# Side-chain changes in a minibinder against ribosomal protein bS16

The target is bS16, a protein of the small ribosomal subunit, here from Planctomycetota.

Target sequence: MVRIRLQRQGRRNAPFYRLNAIDQRTRRDGRVIEALGWFNPLEKDAEKQLSLNGERIQYWLSVGAQPTETVRDMLGRAELLPAKMKEQWEADRKHARDVVEQKKAAAEAEAAAAAAGEGEKAQG

The binder is a helical minibinder of 66 residues.

Starting sequence: SRILRLLRRYRRDPFASDRHLYRILRYLKRRGYRYRYIIFRRMIRFFRRMGMSPFEILRFLIHMAA

Modelled complex:
């Protein structure tokens, strides 16, 4: 089983993140099969903060490697997800937005009802 | 940790926005978490530039704080 996962590395106060294809059959951490990129949040040049090996990422996805949820979001924004996975990723994001919008609408309706009650009281 | 609980609470908030991200940065700064403040600030700026919503950014921060 191959996963695509961000692994935190570097020093305690200078973290560095590697994107790796990992064989998870034997351990929680898994064996790194291939380095697929990295993210350096401390890099001052924004053009050099993120490196993704798109060709190798797409290869591993094509053979059934499963990204973590965080990696899927990153790969979706970088337009590296295969069509089927991209479609599912977009559907999941739409569902999450709909849930948030439903909760927001309910909260706004509750606030509007309270304000309408206050307005009636002020006029009465 | 308290940082993780705050991040998870904000992720579930229907009004999650940039304001929540700035409150997290303010919390880190006020508590003296100097390195986490710098790292989180840079991550937030980078991910907003990539086009991520506050909700997506909170997910990354939870992942990276855990």

The site on bS16 combines a hydrophobic patch around Y17, F39, P41 and M74 with charged helical residues, including E69, D73, R77 and R93. Further along the chain lie V100, K103 and K104. All structures and binding effects described here come from computation, not measurement.

Each variant is compared with the incumbent, the best design so far. Changes always refer to the binder.

## F46->Y, M50->D and S53->W

This combination is predicted to be harmful. In the starting design, helix 3 of the binder sets F46 against target F39, Q49 and L50, and M50 against target R77, which the loop residue S53 only grazes. The variant cannot be placed reliably on the target. An added hydroxyl, charge or bulky ring could each be responsible, and the starting design remains the incumbent.

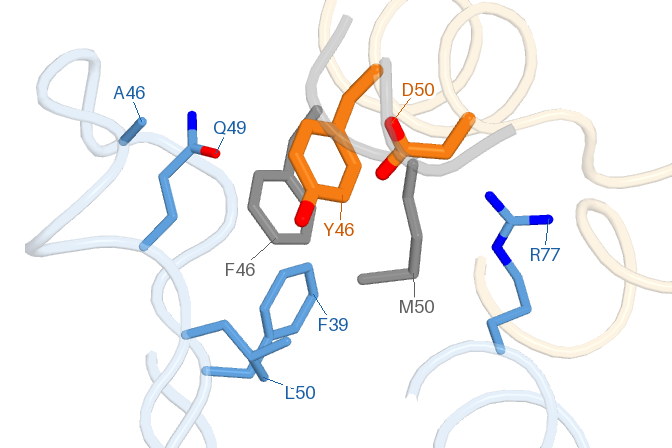
F46->Y and M50->D near target F39, Q49, L50 and R77, with old side chains gray, new ones orange and target residues blue. Here and below, any dashes link polar atoms that lie close in one sampled model; a bond that most other predictions lack is treated as absent in the text.

## F47->W

The change is predicted to be harmless. Binder F47, in helix 3, rests against target F39. Tryptophan keeps that contact and reaches target M74, while binder F60 loses its own contact with M74. The larger ring appears to redistribute packing without a net gain, and it is not retained.

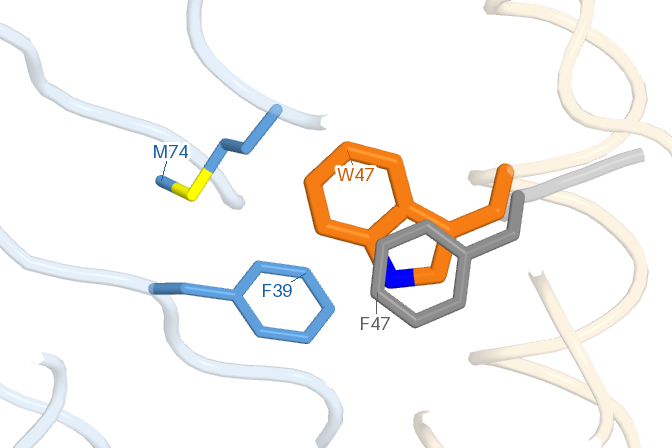
F47->W beside target F39 and M74.

## P14->E

Predicted affinity stays about level. The binder's loop proline lies against target K103, and glutamate replaces this packing with a salt bridge. Binder F15 gains target V100, but F60 and H63 lose target M74 and T70, respectively. These effects may cancel, and the incumbent keeps P14.

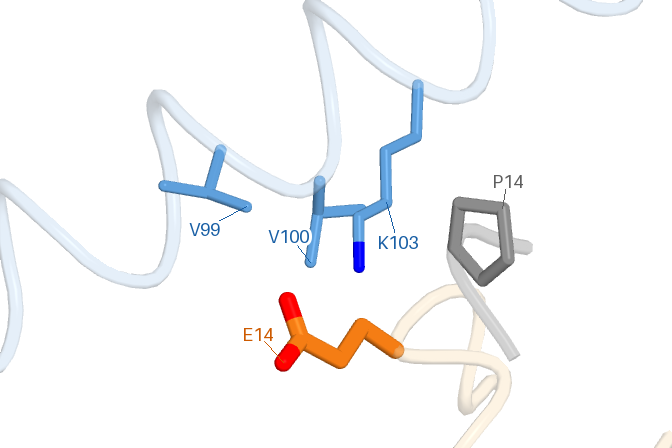
P14->E near target V99, V100 and K103, with the old binder overlaid on the new pose.

## F46->W, G51->A and R59->E

The modelled interface deteriorates, and no dependable pose emerges. Tryptophan enlarges the binder ring that meets target F39, Q49 and L50. Alanine replaces a loop glycine whose backbone hydrogen-bonds to target R77. In helix 4, R59 forms salt bridges with target E69 and D73, so glutamate would be expected to turn attraction into repulsion. That cause is plausible but not isolated, and the variant is discarded.

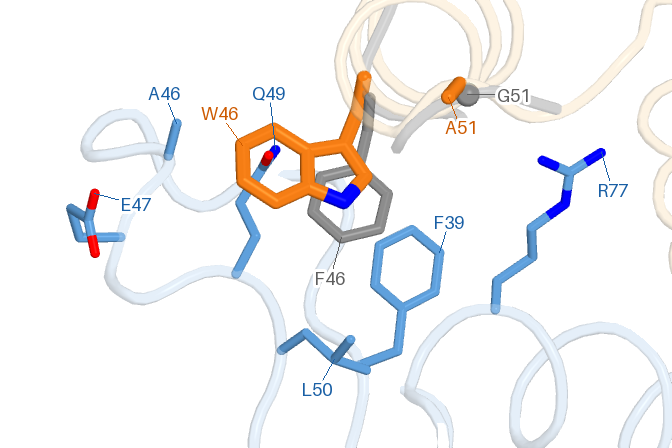
F46->W and G51->A near target F39, Q49, L50 and R77, with the variant overlaid on the earlier pose.

## R42->H, R49->M and M52->I

Predicted affinity falls, and the binder's placement becomes uncertain. In the incumbent, R42 of helix 3 lies along target P41 and L42 and hydrogen-bonds to the L42 backbone, a reach that histidine may lack. Binder R49 only brushes target A46, while M52 contacts target R77 and may be poorly mimicked by branched isoleucine. None of the changes is kept.

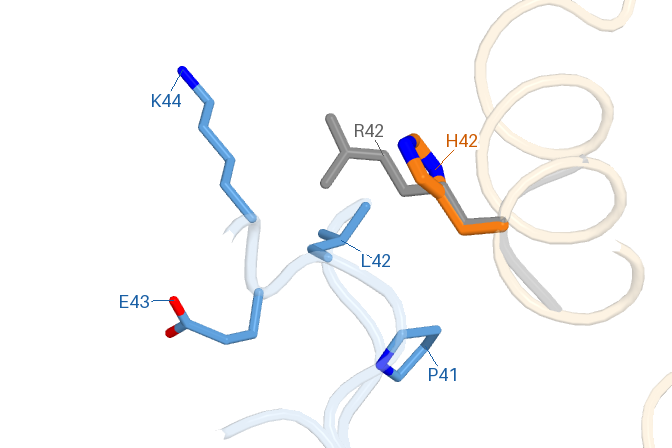
R42->H near target P41, L42, E43 and K44, with the variant overlaid on the earlier pose.

## F15->K, E56->Q and F60->I

Together these changes are predicted to be harmful, leaving no credible complex. Binder F15 normally contacts target K104 and A107, so lysine would bring like charges together. In helix 4, glutamine cannot form the salt bridges that E56 makes with target R77 and R93, although it removes a negative charge near target D73. Isoleucine offers less surface than F60 to target T70, D73 and M74. The incumbent stands.

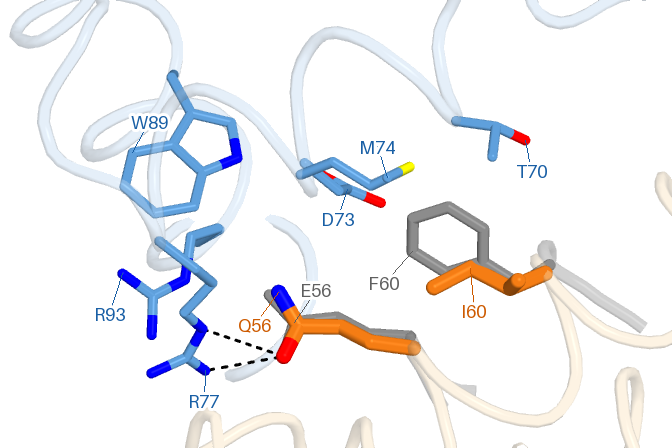
E56->Q and F60->I near target T70, D73, M74, R77 and R93.

## F46->H, E56->W and F60->M

The modelled interface deteriorates to the point that its geometry is unreliable. Histidine puts a polar ring where binder F46 meets target F39 and L50, tryptophan removes the charge facing target R77 and R93, and methionine replaces the flat ring over target T70 and M74. Any of these losses could matter, and the set is dropped.

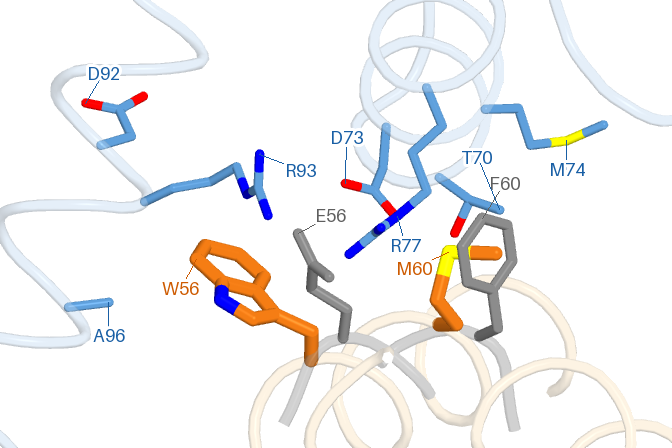
E56->W and F60->M near target T70, D73, M74, R77 and R93.

## R42->H, G51->S and E56->Q

Predicted affinity falls, again without a trustworthy pose. All the changes affect polar links: binder R42 to the backbone of target L42, the G51 backbone to target R77, and E56 to target R77 and R93. Serine retains the backbone groups but may disfavor a turn that glycine permits. The effects cannot be separated, and the incumbent is unchanged.

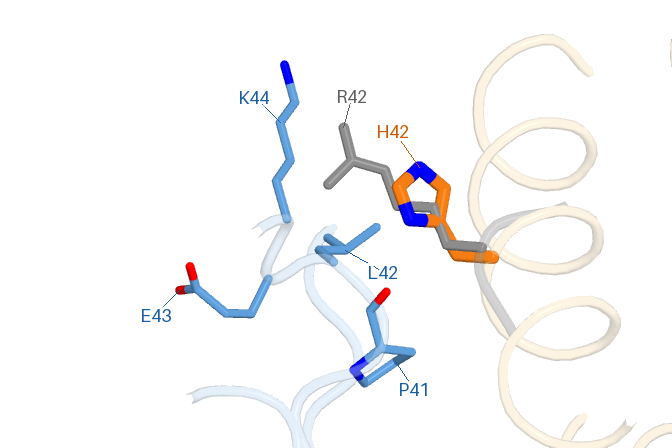
R42->H beside target P41, L42, E43 and K44.

## R12->D, I39->L and M43->D

This set is predicted to be harmful and yields no well-defined complex. Binder R12, in helix 1, has no persistent target contact. In helix 3, I39 touches target P15, and M43 sits among target Y17, F39 and P41. Burying aspartate in that hydrophobic patch is the likeliest cost, although it is not tested alone. The variant is set aside.

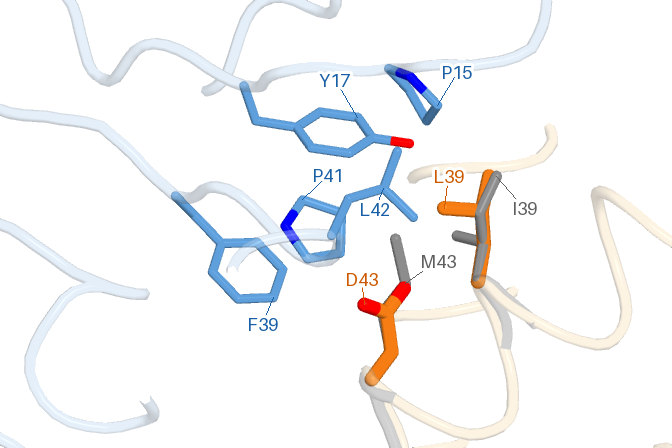
M43->D and I39->L near target P15, Y17, F39 and P41, with the variant overlaid on the earlier pose.

## I38->M

Methionine here is predicted to be harmless. Both side chains only skim target L42 from helix 3, suggesting a peripheral position with little to gain. Binder P14 loses its contact with target K103 at no evident cost. I38 stays.

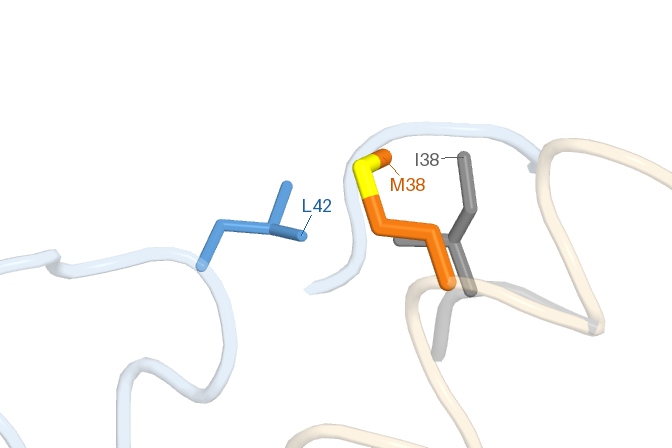
I38->M beside target L42.

## Y35->N

The modelled interface is about as good as before. Asparagine at this helix 3 position still contacts target N13, although binder R42 loses its packing with target P41. The aromatic ring seems dispensable here, but without a gain the change is not adopted.

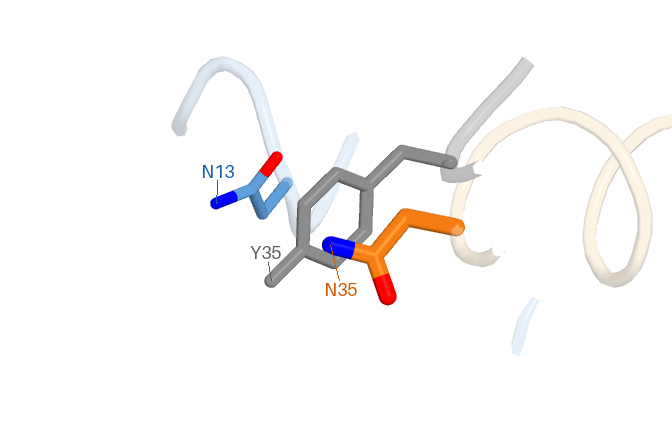
Y35->N beside target N13.

## F15->K, M52->F and F55->R

Predicted affinity rises sharply. In the binder loop before helix 4, F52 lies against both target D73 and R77, whereas methionine meets only R77. An aromatic face can pair well with arginine's flat, charged group. Binder R55 reaches target V100, probably through its aliphatic stem, where F55 has no lasting contact. K15 gives up the packing with target K104 and A107 and only grazes K104 and E108.

Elsewhere, binder R42 gains a hydrogen bond to the backbone of target E43, and F47 reaches target M74. Binder M43 loses target Y17, M50 loses target R77, and E56 no longer forms a salt bridge with R77. The new contacts at 52 and 55 are plausible sources of the gain, though neither is isolated. This variant becomes the incumbent.

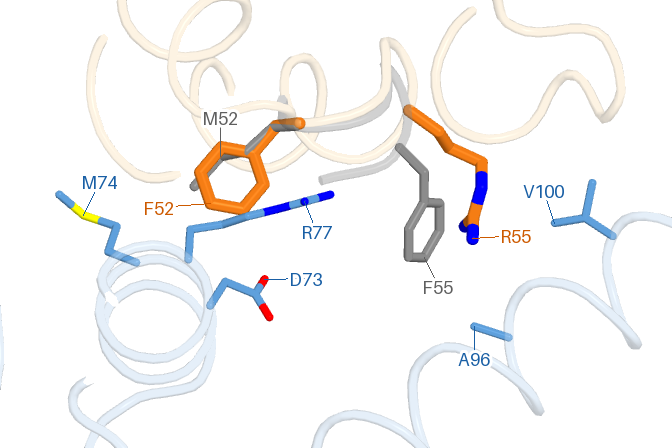
M52->F and F55->R near target D73, M74, R77, A96 and V100.

## P14->S, R42->L and E56->S

These changes are predicted to be very harmful, and the binder has no reliable position. Serine replaces a rigid proline that now contacts target K103 and K104. Leucine cannot make the hydrogen bonds from R42 to the backbone of target L42 and E43, and serine at 56 cannot form the salt bridge with target R93. All are discarded.

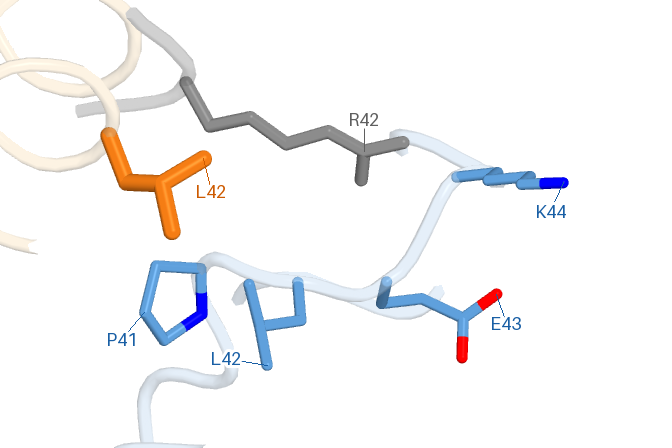
R42->L near target P41, L42, E43 and K44.

## K15->F

Restoring phenylalanine is predicted to be helpful. The binder's ring settles against target K104 and E108, which lysine only brushes. It probably covers the nonpolar stems of these side chains while avoiding a positive charge near K104. This single change suggests that the earlier gain comes from F52, R55 or both, in spite of K15. The variant becomes the incumbent.

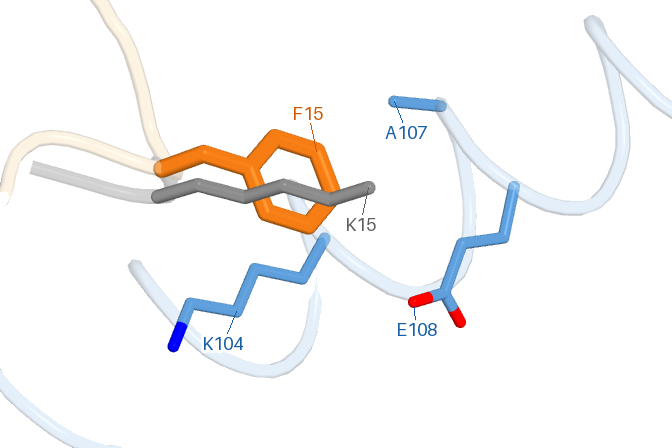
K15->F near target K104, A107 and E108.

## Y35->N, R55->Y and F60->Y

The modelled interface deteriorates markedly. Binder N35 still meets target N13, Y55 still meets target V100, and Y60 keeps target T70 and D73 while adding a hydrogen bond to D73. However, binder F47 loses target F39 and M74, and R42 loses its bond to the target E43 backbone.

The new hydrogen bond apparently does not offset the loosened hydrophobic center. Y35->N is neutral alone in the starting design, so suspicion falls mainly on the tyrosines. The incumbent is retained.

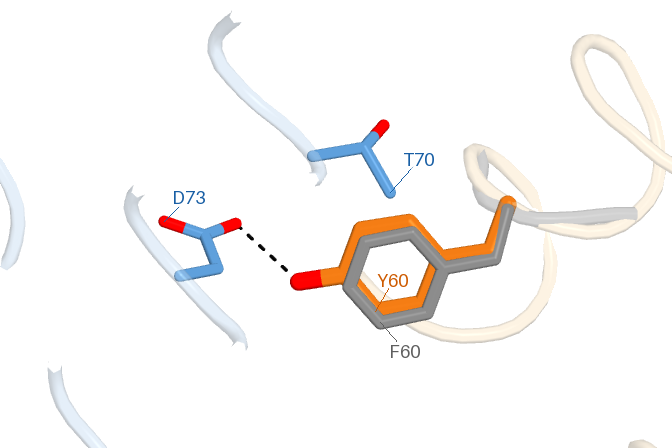
F60->Y beside target T70 and D73.

## P14->Q

Predicted affinity falls steeply, and no convincing pose remains. Binder P14 contacts target K103 and K104 and may also stiffen the loop that presents F15. Glutamate, tolerated here earlier, can compensate with a salt bridge that neutral glutamine cannot make. That explanation is tentative because the changes are made in different incumbents. Proline stays.

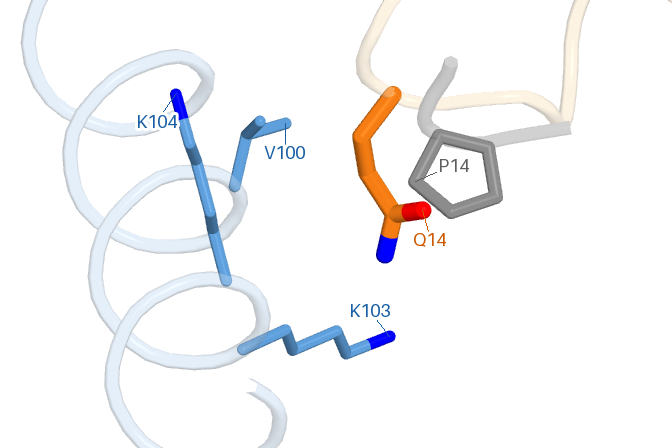
P14->Q near target V100, K103 and K104.

## R11->E

The charge reversal is predicted to be harmless. Binder R11, in helix 1, forms a salt bridge with target E69 in the starting design, but neither it nor glutamate has a stable contact now. Binder F60 gains target M74 and M64 gains target T70, while R59 loses its packing with target E69 and its salt bridge with D73. The incumbent is kept.

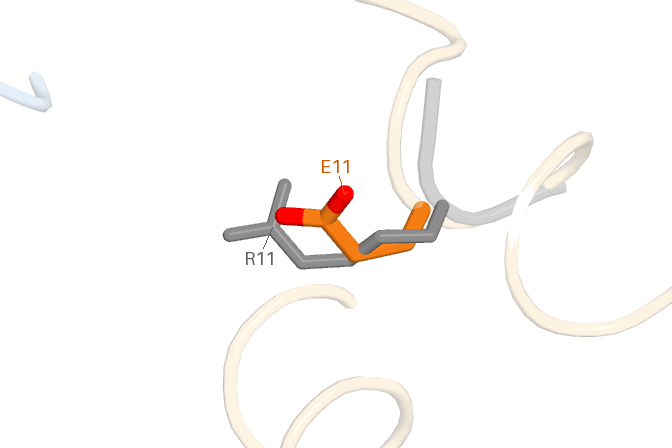
R11->E, with no target residue close enough to be drawn.

## R42->D, R49->L and G51->Q

This combination is predicted to be severely harmful, with the pose left unresolved. Binder R42 contacts target P41 and K44 and hydrogen-bonds to the backbone of L42 and E43. Aspartate is shorter and lacks arginine's hydrogen-bond donors. Binder R49 is marginal, beside target A46, while glutamine at 51 may distort the turn that binds target R77. None is carried forward.

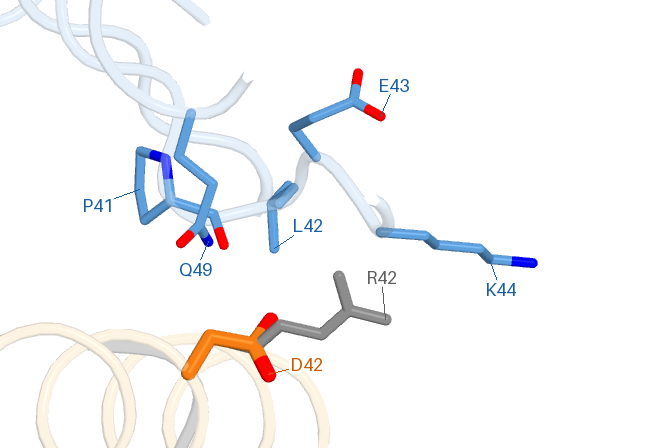
R42->D near target P41, L42, E43 and K44, with the variant overlaid on the earlier pose.

## R11->E, A16->F and H63->R

The modelled interface improves. In helix 4, binder R63 forms a salt bridge with target E69, where the incumbent's histidine has no consistent partner. Neither E11 nor the loop residue F16 holds a target contact, and nor do the residues they replace. Binder F15 gains target A107, F60 gains M74 and M64 gains T70, while M43 loses target F39 and R59 loses its packing with E69.

Since R11->E alone is neutral, the new salt bridge is the most direct explanation, although an indirect effect of F16 cannot be excluded. All three changes are retained.

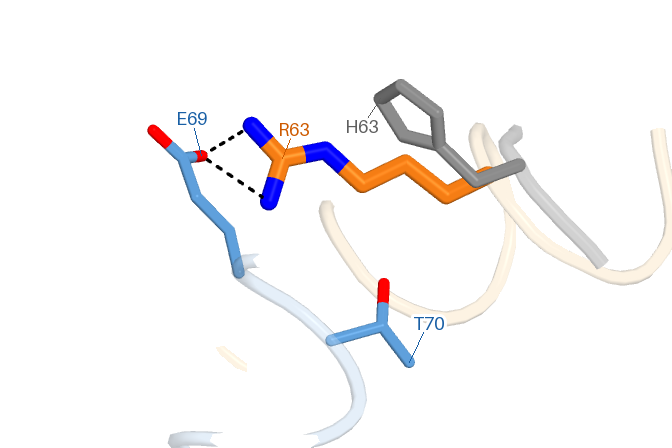
H63->R beside target E69 and T70.

## The final design and what the target favors

This last variant is the best overall, with a confidently modelled interface and a predicted affinity far above that of the starting design. It carries R11->E, A16->F, M52->F, F55->R and H63->R.

Final sequence: SRILRLLRRYERDPFFSDRHLYRILRYLKRRGYRYRYIIFRRMIRFFRRMGFSPREILRFLIRMAA

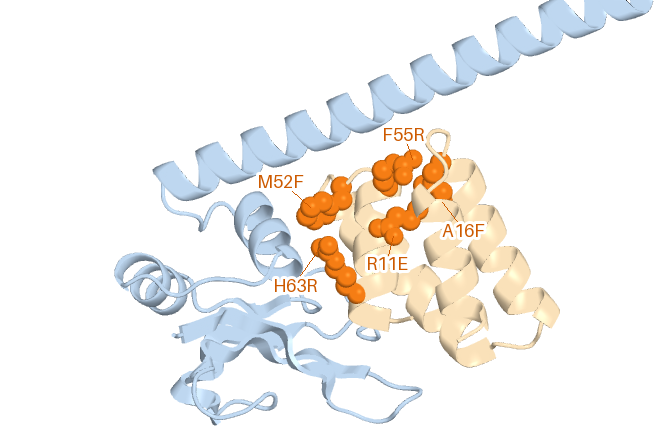
The whole final complex, with the target pale blue, the binder pale orange and side chains that differ from the start as orange spheres.

The predictions favor a hydrophobic center, with binder F46, F47, F60 and M64 covering target Y17, F39, L50, T70 and M74, and M43 against target P41. Position 47 also accepts tryptophan. Around this center, they favor arginines at binder 59 and 63 for target D73 and E69, glutamate at 56 for target R93, and arginine at 42 for the backbone of target L42 and E43. Binder G51 and F52 suit target R77, and R55 reaches target V100. Many of these preferences rest on grouped changes or contacts alone.

The clearest single-change evidence favors proline at binder 14 and phenylalanine at 15, against the target helix bearing K103 and K104. Binder positions 11, 35 and 38 tolerate the replacements tried alone. The predictions argue against glutamine at 14 and lysine at 15 and, less directly, against shortening R42, neutralizing E56, replacing G51 or adding polar groups to the hydrophobic center.